# Variants of a minibinder against a Saprospirales periplasmic binding fold protein

Target sequence: MQSLNVNLLRFFFLFLTAGALLWTGCEKDDDEGPDNEEELITTVRLTFTDGAGNSSVFNFSDTDGIGGNPPVAEDIILAPNTAYVLSMEFLDESNPNDVADITEEIKAEATEHLVCFDFAPPISAITRIDQDGDGKPLGLESDCTTGDAGSGALTVSLKHQPDKANANPCSTGETDVEATFEVIVQ

Starting binder sequence: MDAREQYGEEGFAKLPEAEQRYLDAFNRFMRLVREREATGDDSEEVKDAIEEAFAEKEDAYRQFVEENPEEFAYNLADNGTLEEYLNQ

Here is the predicted structure of the unmutated complex.
């Protein structure tokens, strides 16, 4: 039984069965990519969408790395006692003429990634909704609820090669990026 | 992510009914929001559909948590463990 995974077939089929031109291009691009084994993530973008469909977007950006300039994180401002959908985007904006959407690569390699959340009140809960191909959590989309007005921190991290069978998968794997936000519920 | 696309129709049907309801409502909500953003359609029909999908998601979420506490705890983000959740 050839159960052709649609995503796997689309990518692999283009390389193996599409023809000579795709073969040549793909092979050379692998060897000459600027960071063919590494992904740089300069931007973590959080979008909170309420029940009316209104979205608020908050960015963490760290484009100059180690230097005199610290990362910049926008304060997250949310309403009290409110349910949101929290959506994550991870970007490489180091080259403004060629912004890379790392989120798409995370989706393509979902079993190798996990988004982790460390939060305190006034965020009252975050529940991951999306899953990888093995049915394990991923975290690019989550439910998020707030409690009473107040302020606290939210740290979002992206783990690479976590042990998702572990009782605490977020203590495993390597951290690709970590972004800390101040959350203000008012 | 559409869980029906991920699991296929047969696989999706094996999930607990409350989870199926929750995932369907979640996906409908997100699809409606993204479609409105892409088209600019601010009609009352679209606004009502978005609010209805969100309300259904919220109701399905409460049912899912009530009926499937261990599966809910598995999906909780990192401030809690299954043991801590079950002891609340």
């Amino acid at each position: 039984m050839q159960s052709l995974n649609v995503n796997l077939l689309r990518f692999f089929f283009l390389f193996l069965t599409a023809g000579a031109l795709l073969w040549t291009g793909c092979e050379k691009d692998d060897d000459e990519g600027p960071d063919n084994e590494e992904e740089l993530i300069t931007t973590v973008r959080l979008t909170f969408t309420d029940g009316a469909g209104n979205s608020s977007v908050f960015n963490f950006s760290d484009t100059d790395g180690i230097g005199g300039n610290p990362p910049v994180a926008e304060d997250i401002i949310l309403a009290p006692n409110t349910a949101y959908v929290l959506s994550m985007e991870f970007l490489d904006e180091s080259n403004p003429n060629d912004v890379a959407d790392i989120t798409e690569e995370i989706k393509a390699e979902a079993t190798e990634h996990l988004v982790c959340f460390d939060f305190a009140p006034p965020i009252s809960a975050i529940t991951r909704i999306d899953q990888d191909g093995d049915g394990k959590p991923l975290g690019l989309e989550s439910d998020c609820t707030t409690g009473d007005a107040g302020s606290g921190a939210l740290t979002v991290s992206l783990k690479h090669q976590p042990d998702k069978a572990n009782a605490n998968p977020c203590s495993t794997g390597e951290t690709d990026v970590e972004a800390t936000f101040e959350v203000i519920v008012q | 992510m559409d869980a029906r696309e991920q699991y296929g129709e047969e696989g999706f049907a094996k999930l607990p009914e409350a989870e199926q309801r929750y995932l369907d409502a979640f996906n409908r909500f997100m699809r409606l929001v993204r479609e409105r953003e892409a088209t600019g359609d601010d009609s009352e029909e679209v606004k009502d559909a978005i609010e209805e999908a969100f309300a259904e998601k919220e109701d399905a979420y409460r049912q899912f948590v009530e009926e499937n506490p261990e599966e809910f705890a598995y999906n909780l983000a990192d401030n809690g463990t299954l043991e801590e959740y079950l002891n609340q």

The target was a type 1 periplasmic binding fold superfamily protein from Saprospirales, or possibly one domain of it. Helices 3 and 4 of the 88-residue binder lay across a surface that included target residues Thr49 to Gly53, Ala83, Val85, Ile129, Glu141 and Asp143. Helix 1 met the target loop around Gln131, while the end of helix 5 and the following loop paired with the target strand from Ile126 to Arg128 and reached target Phe119.

All complexes were modelled, and the outcomes drawn from them were predictions, not measurements. Each variant was made from and compared with the best binder so far, called the working design.

## Thr54 and Trp78

With threonine in place of Phe54 and tryptophan in place of Asp78, predicted affinity fell sharply. Phe54 had rested against target Asp50, Gly51 and Ala83, and Asp78 had hydrogen-bonded to the backbone of target Phe117. The variant could not be placed reliably, leaving the cause unresolved.

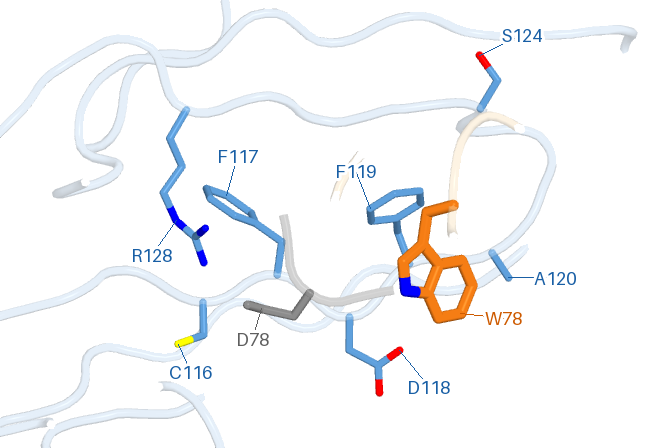
Tryptophan in place of Asp78, overlaid on the earlier pose near target Phe117 and Arg128, with the old side chain gray, the new one orange and target residues blue. The close-ups each come from a single predicted structure, whose polar contacts are dashed; the description keeps to bonds found in a majority of the models.

## Ile30 and Thr79

Isoleucine in place of Met30 and threonine in place of Asn79 weakened the modelled interaction. Packing against target Val85 and Phe119 dwindled, the hydrogen bond to the latter's backbone disappeared, and the binder shifted. Both new side chains branch near the backbone and may have lacked the necessary reach.

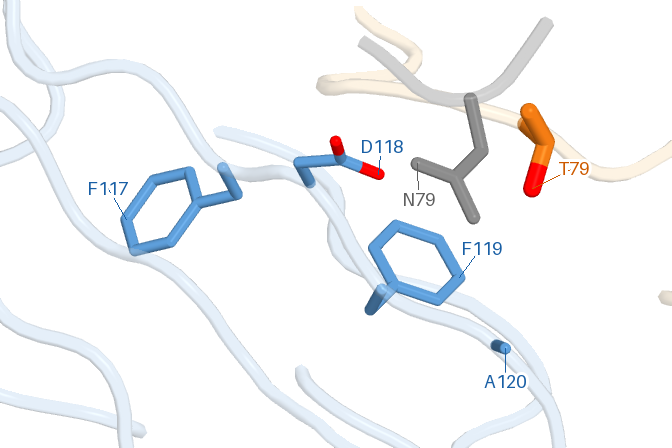
Threonine in place of Asn79, beside target Asp118 and Phe119.

## Asn1 and His26

With asparagine in place of Met1 and histidine in place of Phe26, computed binding went up, and this variant became the working design. His26 preserved the packing against target Val85, Ile129 and Glu141 and added a hydrogen bond to that glutamate. A polar ring plausibly suited this boundary between hydrophobic and acidic surface. Asn1 made no lasting contact, although its contribution was not isolated.

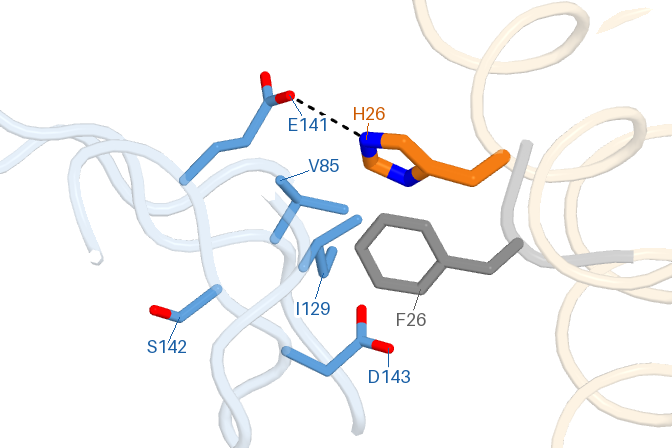
Histidine in place of Phe26, among target Val85, Ile129 and Glu141.

## Gln19, Asp29 and Phe76

A variant with glutamine in place of Glu19, aspartate in place of Phe29 and phenylalanine in place of Leu76 was expected to be a much weaker binder. No dependable pose emerged. Glu19 and Leu76 had only grazed the target, whereas Phe29 had covered target Thr49, Gly51 and Val85, where burying a charge would probably be costly.

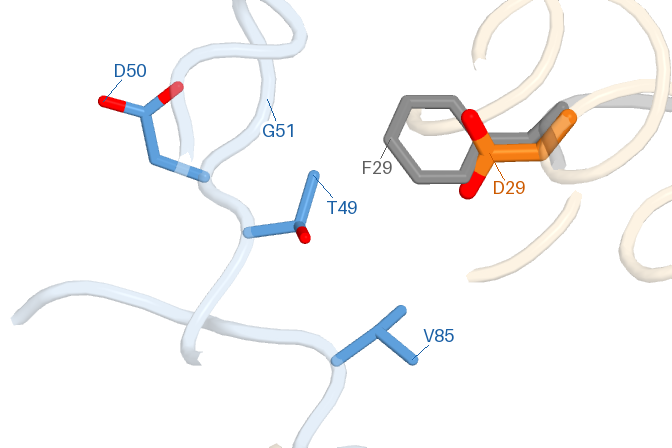
Aspartate in place of Phe29, overlaid on the earlier pose near target Thr49, Gly51 and Val85.

## Ser7, Ser22 and His29

Serine in place of both Tyr7 and Tyr22, with histidine in place of Phe29, lowered predicted affinity greatly. Ser7 traded a hydrogen bond to target Gln131 for one to the neighboring Asp132 backbone. Ser22 lost the tyrosine's contacts with target Ile129 and Asp143, and His29 only brushed its patch. Reduced aromatic packing was a likely cause.

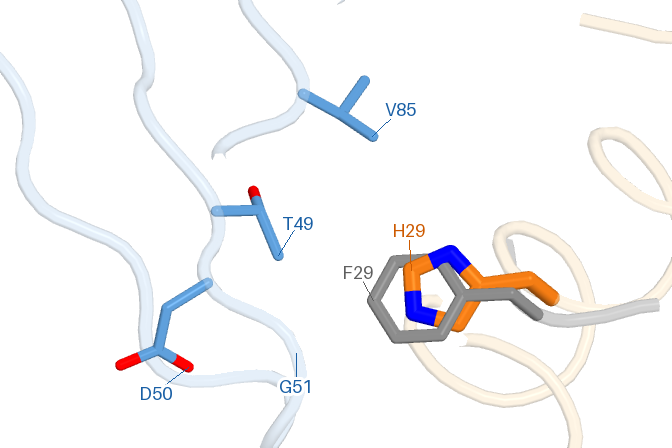
Histidine in place of Phe29, near target Asp50, Gly51 and Val85.

## Tyr29, Lys71 and His79

With tyrosine in place of Phe29, lysine in place of Glu71 and histidine in place of Asn79, computed binding went down steeply. The binder's position became uncertain. Glu71 and Asn79 had made little or no contact in the working design, which pointed tentatively to the added hydroxyl at position 29.

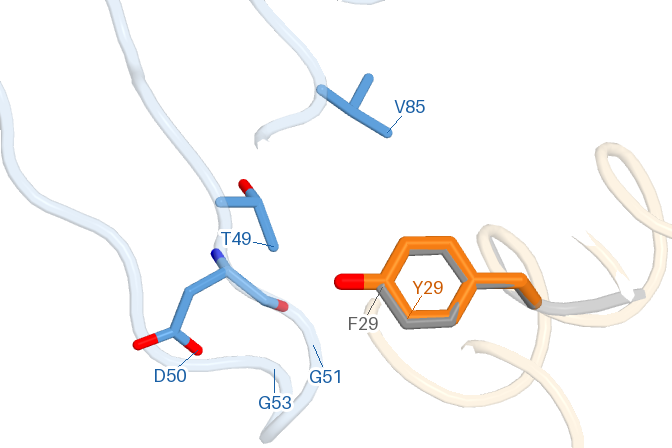
Tyrosine in place of Phe29, overlaid on the earlier pose near target Thr49, Asp50 and Val85.

## Met36, Tyr57 and Asp58

Methionine in place of Arg36, tyrosine in place of Lys57 and aspartate in place of Glu58 left predicted affinity about the same, and none was kept. Met36 gave up hydrogen bonds to the backbone of target Ala52 and Gly53. Tyr57 replaced a salt bridge to target Asp143 with a hydrogen bond and leaned on target Ile129, while Asp58 made no steady contact. Gains and losses may have cancelled.

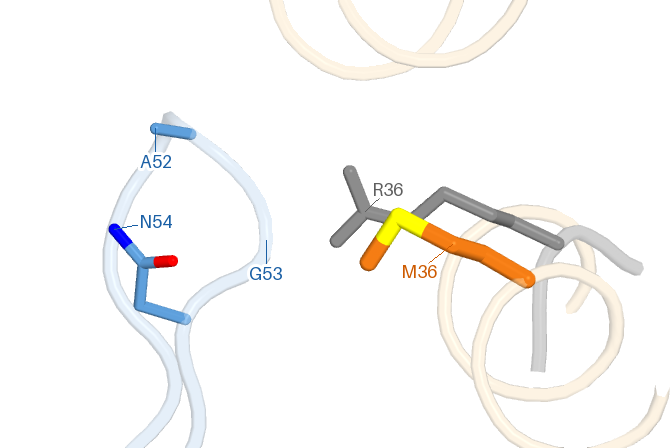
Methionine in place of Arg36, beside target Ala52 and Gly53.

## Leu3, Glu74 and Met80

With leucine in place of Ala3, glutamate in place of Tyr74 and methionine in place of Gly80, the modelled interaction got stronger, and all three were carried forward. From previously unengaged positions, Leu3 reached target Asp130 and Met80 settled against target Phe119 and Ala125. Position 74 remained marginal. Binder Asp78 and Asn79 also gained hydrogen bonds to the target backbone, and Asp78 formed a salt bridge with target Arg128, suggesting a better-seated loop.

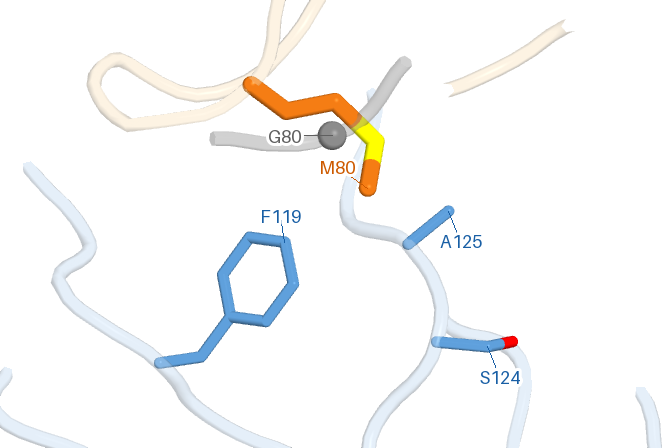
Methionine in place of Gly80, near target Phe119, Ser124 and Ala125.

## Pro26, Gln33 and Ser72

Proline in place of His26, glutamine in place of Val33 and serine in place of Phe72 sent computed binding far down. Pro26 lost contact with target Val85 and Glu141, and Ser72 no longer reached target Thr127, although Gln33 added a hydrogen bond to target Ser55. Proline, which lacks a backbone amide hydrogen, may also have distorted helix 3.

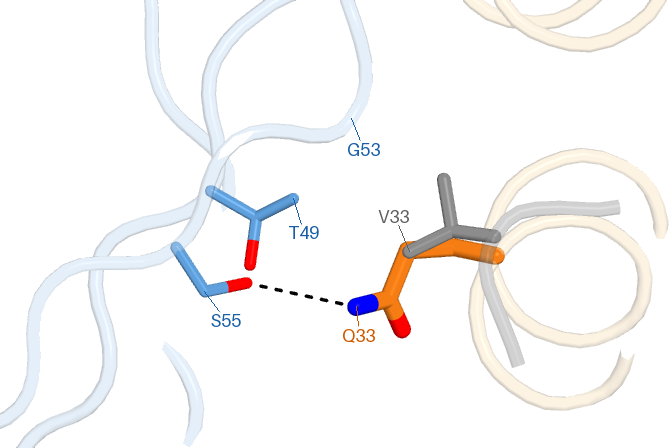
Glutamine in place of Val33, among target Thr49, Gly53 and Ser55.

## Asp19, Thr23 and Ala76

With aspartate in place of Glu19, threonine in place of Leu23 and alanine in place of Leu76, predicted affinity fell. The original residues had touched the target only lightly, so their own contacts explained little. The effect may have been indirect, since binder Leu3 and Tyr7 lost their hold on target Asp130 and Gln131.

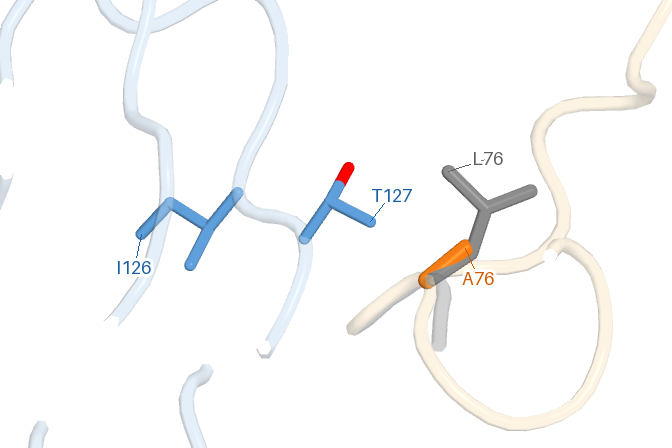
Alanine in place of Leu76, beside target Ile126 and Thr127.

## Trp30, Lys61 and Met78

Tryptophan in place of Met30, lysine in place of Tyr61 and methionine in place of Asp78 left computed binding essentially level, and the working design stood. Trp30 added contacts with target Thr49 and Glu141, and Lys61 exchanged a hydrogen bond to target Thr127 for a salt bridge to target Asp143. Met78 lay against target Asp118 and Phe119 but forfeited the aspartate's polar bonds, perhaps offsetting those additions.

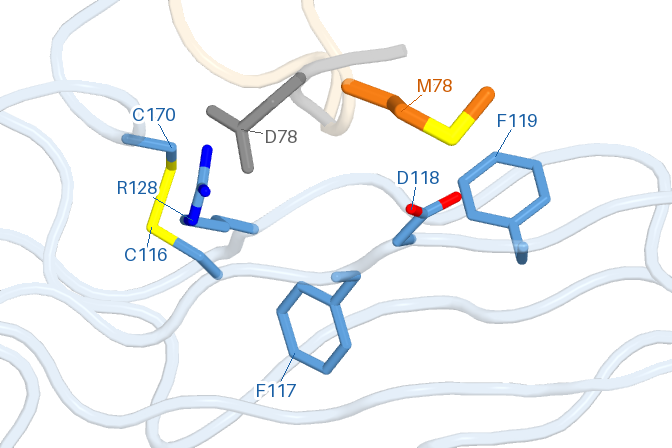
Methionine in place of Asp78, near target Asp118, Phe119 and Arg128.

## Leu54, Trp78 and Ile80

With leucine in place of Phe54, tryptophan in place of Asp78 and isoleucine in place of Met80, the modelled interaction got much weaker. Leu54 still met target Gly51 but no longer Ala83, and Ile80 made only glancing contact. Trp78 stretched along target Cys116 to Phe119, without the salt bridge. Binder Arg36 and Ile50 also lost contacts, suggesting a looser fit around target Ala52 and Gly53.

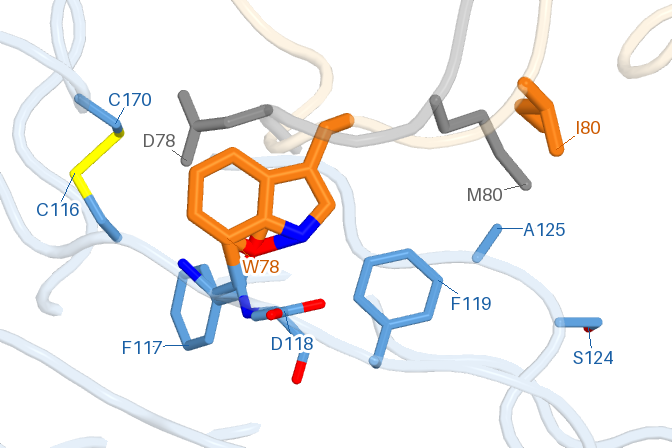
Tryptophan in place of Asp78 and isoleucine in place of Met80, near target Phe117, Phe119 and Ala125.

## Lys54, Met58 and Asp76

Lysine in place of Phe54, methionine in place of Glu58 and aspartate in place of Leu76 caused a large fall in predicted affinity. The complex was too uncertain to assign new contacts. A charged side chain was probably a poor substitute for the ring that had covered target Gly51 and Ala83.

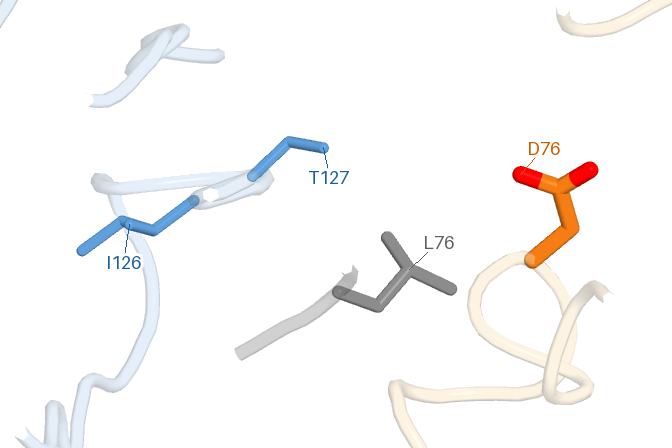
Aspartate in place of Leu76, overlaid on the earlier pose beside target Ile126 and Thr127.

## Trp7, Asp58 and Leu61

A variant with tryptophan in place of Tyr7, aspartate in place of Glu58 and leucine in place of Tyr61 was expected to be a stronger binder and became the working design. Trp7 left target Gln131 for Gly135, whose lack of a side chain can let a broad ring approach closely. Binder Leu3 and Glu19 engaged target Gln131 instead, and the Leu76 backbone bonded to target Arg128. Asp58 and Leu61 made little or no contact, so the gain may have reflected this rearrangement.

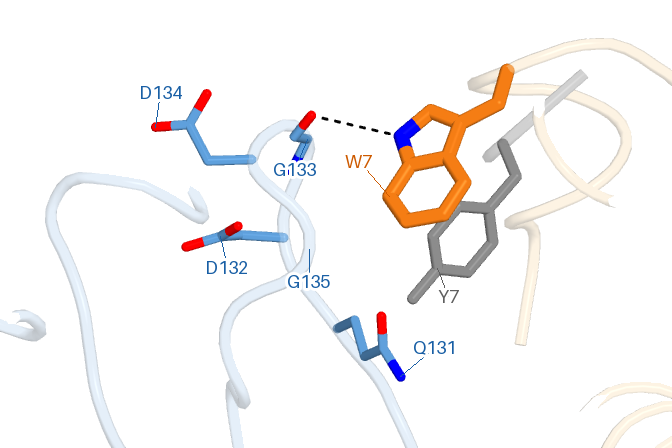
Tryptophan in place of Tyr7, beside target Gln131 to Gly135.

## Tyr29 and Ile57

With tyrosine in place of Phe29 and isoleucine in place of Lys57, computed binding went down. Tyr29 hydrogen-bonded to the backbone of target Asp50 but no longer covered the adjacent Gly51, and Ile57 could not maintain the salt bridge to target Asp143. Either loss could have contributed.

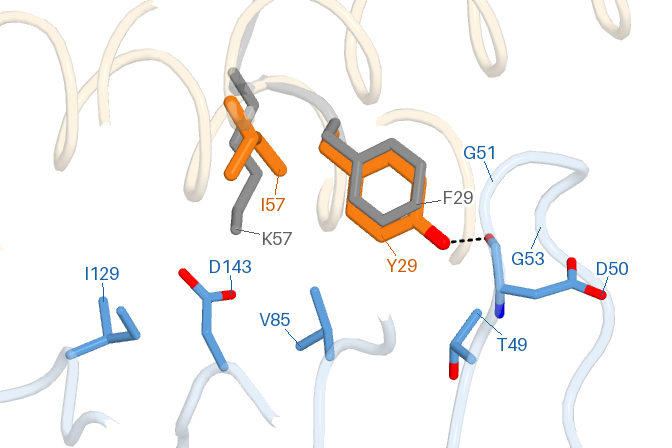
Tyrosine in place of Phe29 and isoleucine in place of Lys57, near target Asp50, Val85 and Asp143.

## Met61, Met74 and His75

Methionine in place of both Leu61 and Glu74, with histidine in place of Asn75, made little difference to predicted affinity, and the variant was set aside. Met61 rested on target Asp143, and Met74 stayed peripheral. His75 added contact with target Gln131 and kept the backbone pairing with target Arg128, which needs no particular side chain.

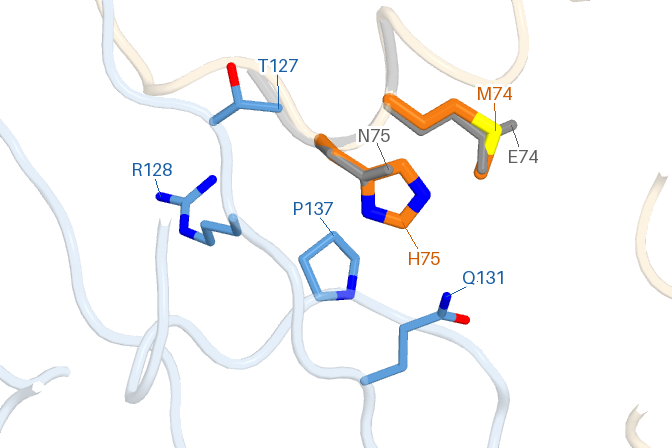
Histidine in place of Asn75 and methionine in place of Glu74, near target Arg128, Gln131 and Pro137.

## Asp79 and Gly80

With aspartate in place of Asn79 and glycine in place of Met80, the modelled interaction was about as strong as before, and neither mutation was adopted. Their contacts with target Asp118, Phe119 and Ala125 vanished, so the contacts did not explain the outcome. This cautioned against crediting Met80 alone for the earlier gain.

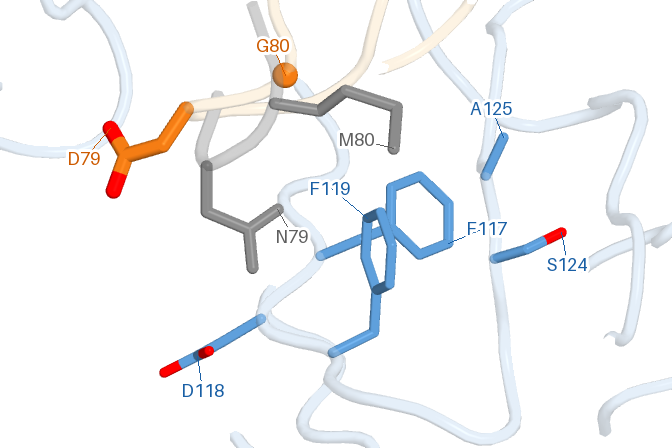
Aspartate in place of Asn79 and glycine in place of Met80, near target Asp118, Phe119 and Ala125.

## Leu33, Glu54 and Met57

Leucine in place of Val33, glutamate in place of Phe54 and methionine in place of Lys57 reduced computed binding greatly. No reliable complex was obtained. The mutations removed both the ring over target Gly51 and Ala83 and the positive charge paired with target Asp143, and the added acid may have been repelled by nearby target carboxylates.

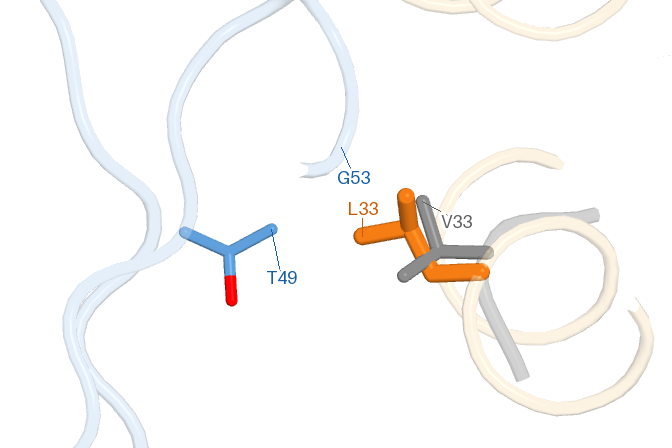
Leucine in place of Val33, overlaid on the earlier pose near target Thr49 and Gly53.

## The final design and what the predictions favored

Best design overall: NDLREQWGEEGFAKLPEAEQRYLDAHNRFMRLVREREATGDDSEEVKDAIEEAFAEKDDALRQFVEENPEEFAENLADNMTLEEYLNQ

This design carried Asn1, Leu3, Trp7, His26, Asp58, Leu61, Glu74 and Met80. Its interface was modelled with confidence, and its predicted affinity was far above that of the start.

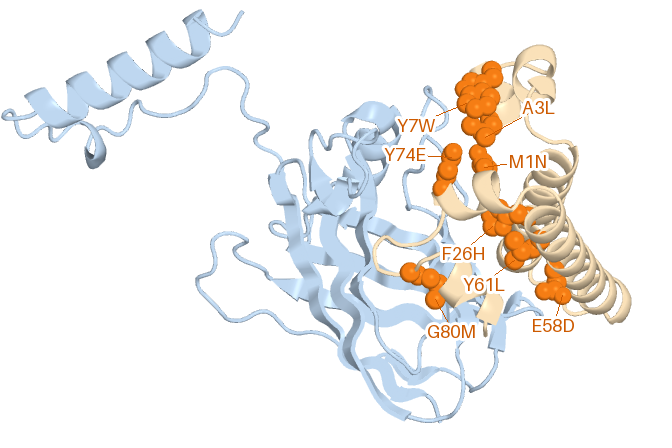
The final complex, with the target pale blue, the binder pale orange and side chains that differ from the start as orange spheres.

The predictions favored phenylalanine at binder positions 29 and 54, covering the small, uncharged target residues Thr49, Gly51, Ala83 and Val85. Every variant that replaced either ring had lower computed binding, even with tyrosine at 29 or leucine at 54, although other mutations were always present. Beside this patch, the favored design met target Glu141 and Asp143 with polar rings, Tyr22 and His26, and positive charges, Arg34 and Lys57.

At the edges, the predictions favored a design with bulky Leu3 and Trp7 against the target loop from Gln131 to Gly135, and with backbone pairing between binder residues 75 to 77 and target Ile126 to Arg128. Binder positions 61, 74, 75, 79 and 80 accepted quite different side chains in some combinations. The changes to avoid were those seen only in variants predicted to be weaker: charged, polar or smaller residues at 29 and 54, serine replacing the interface aromatics, proline within helix 3, and tryptophan at 78.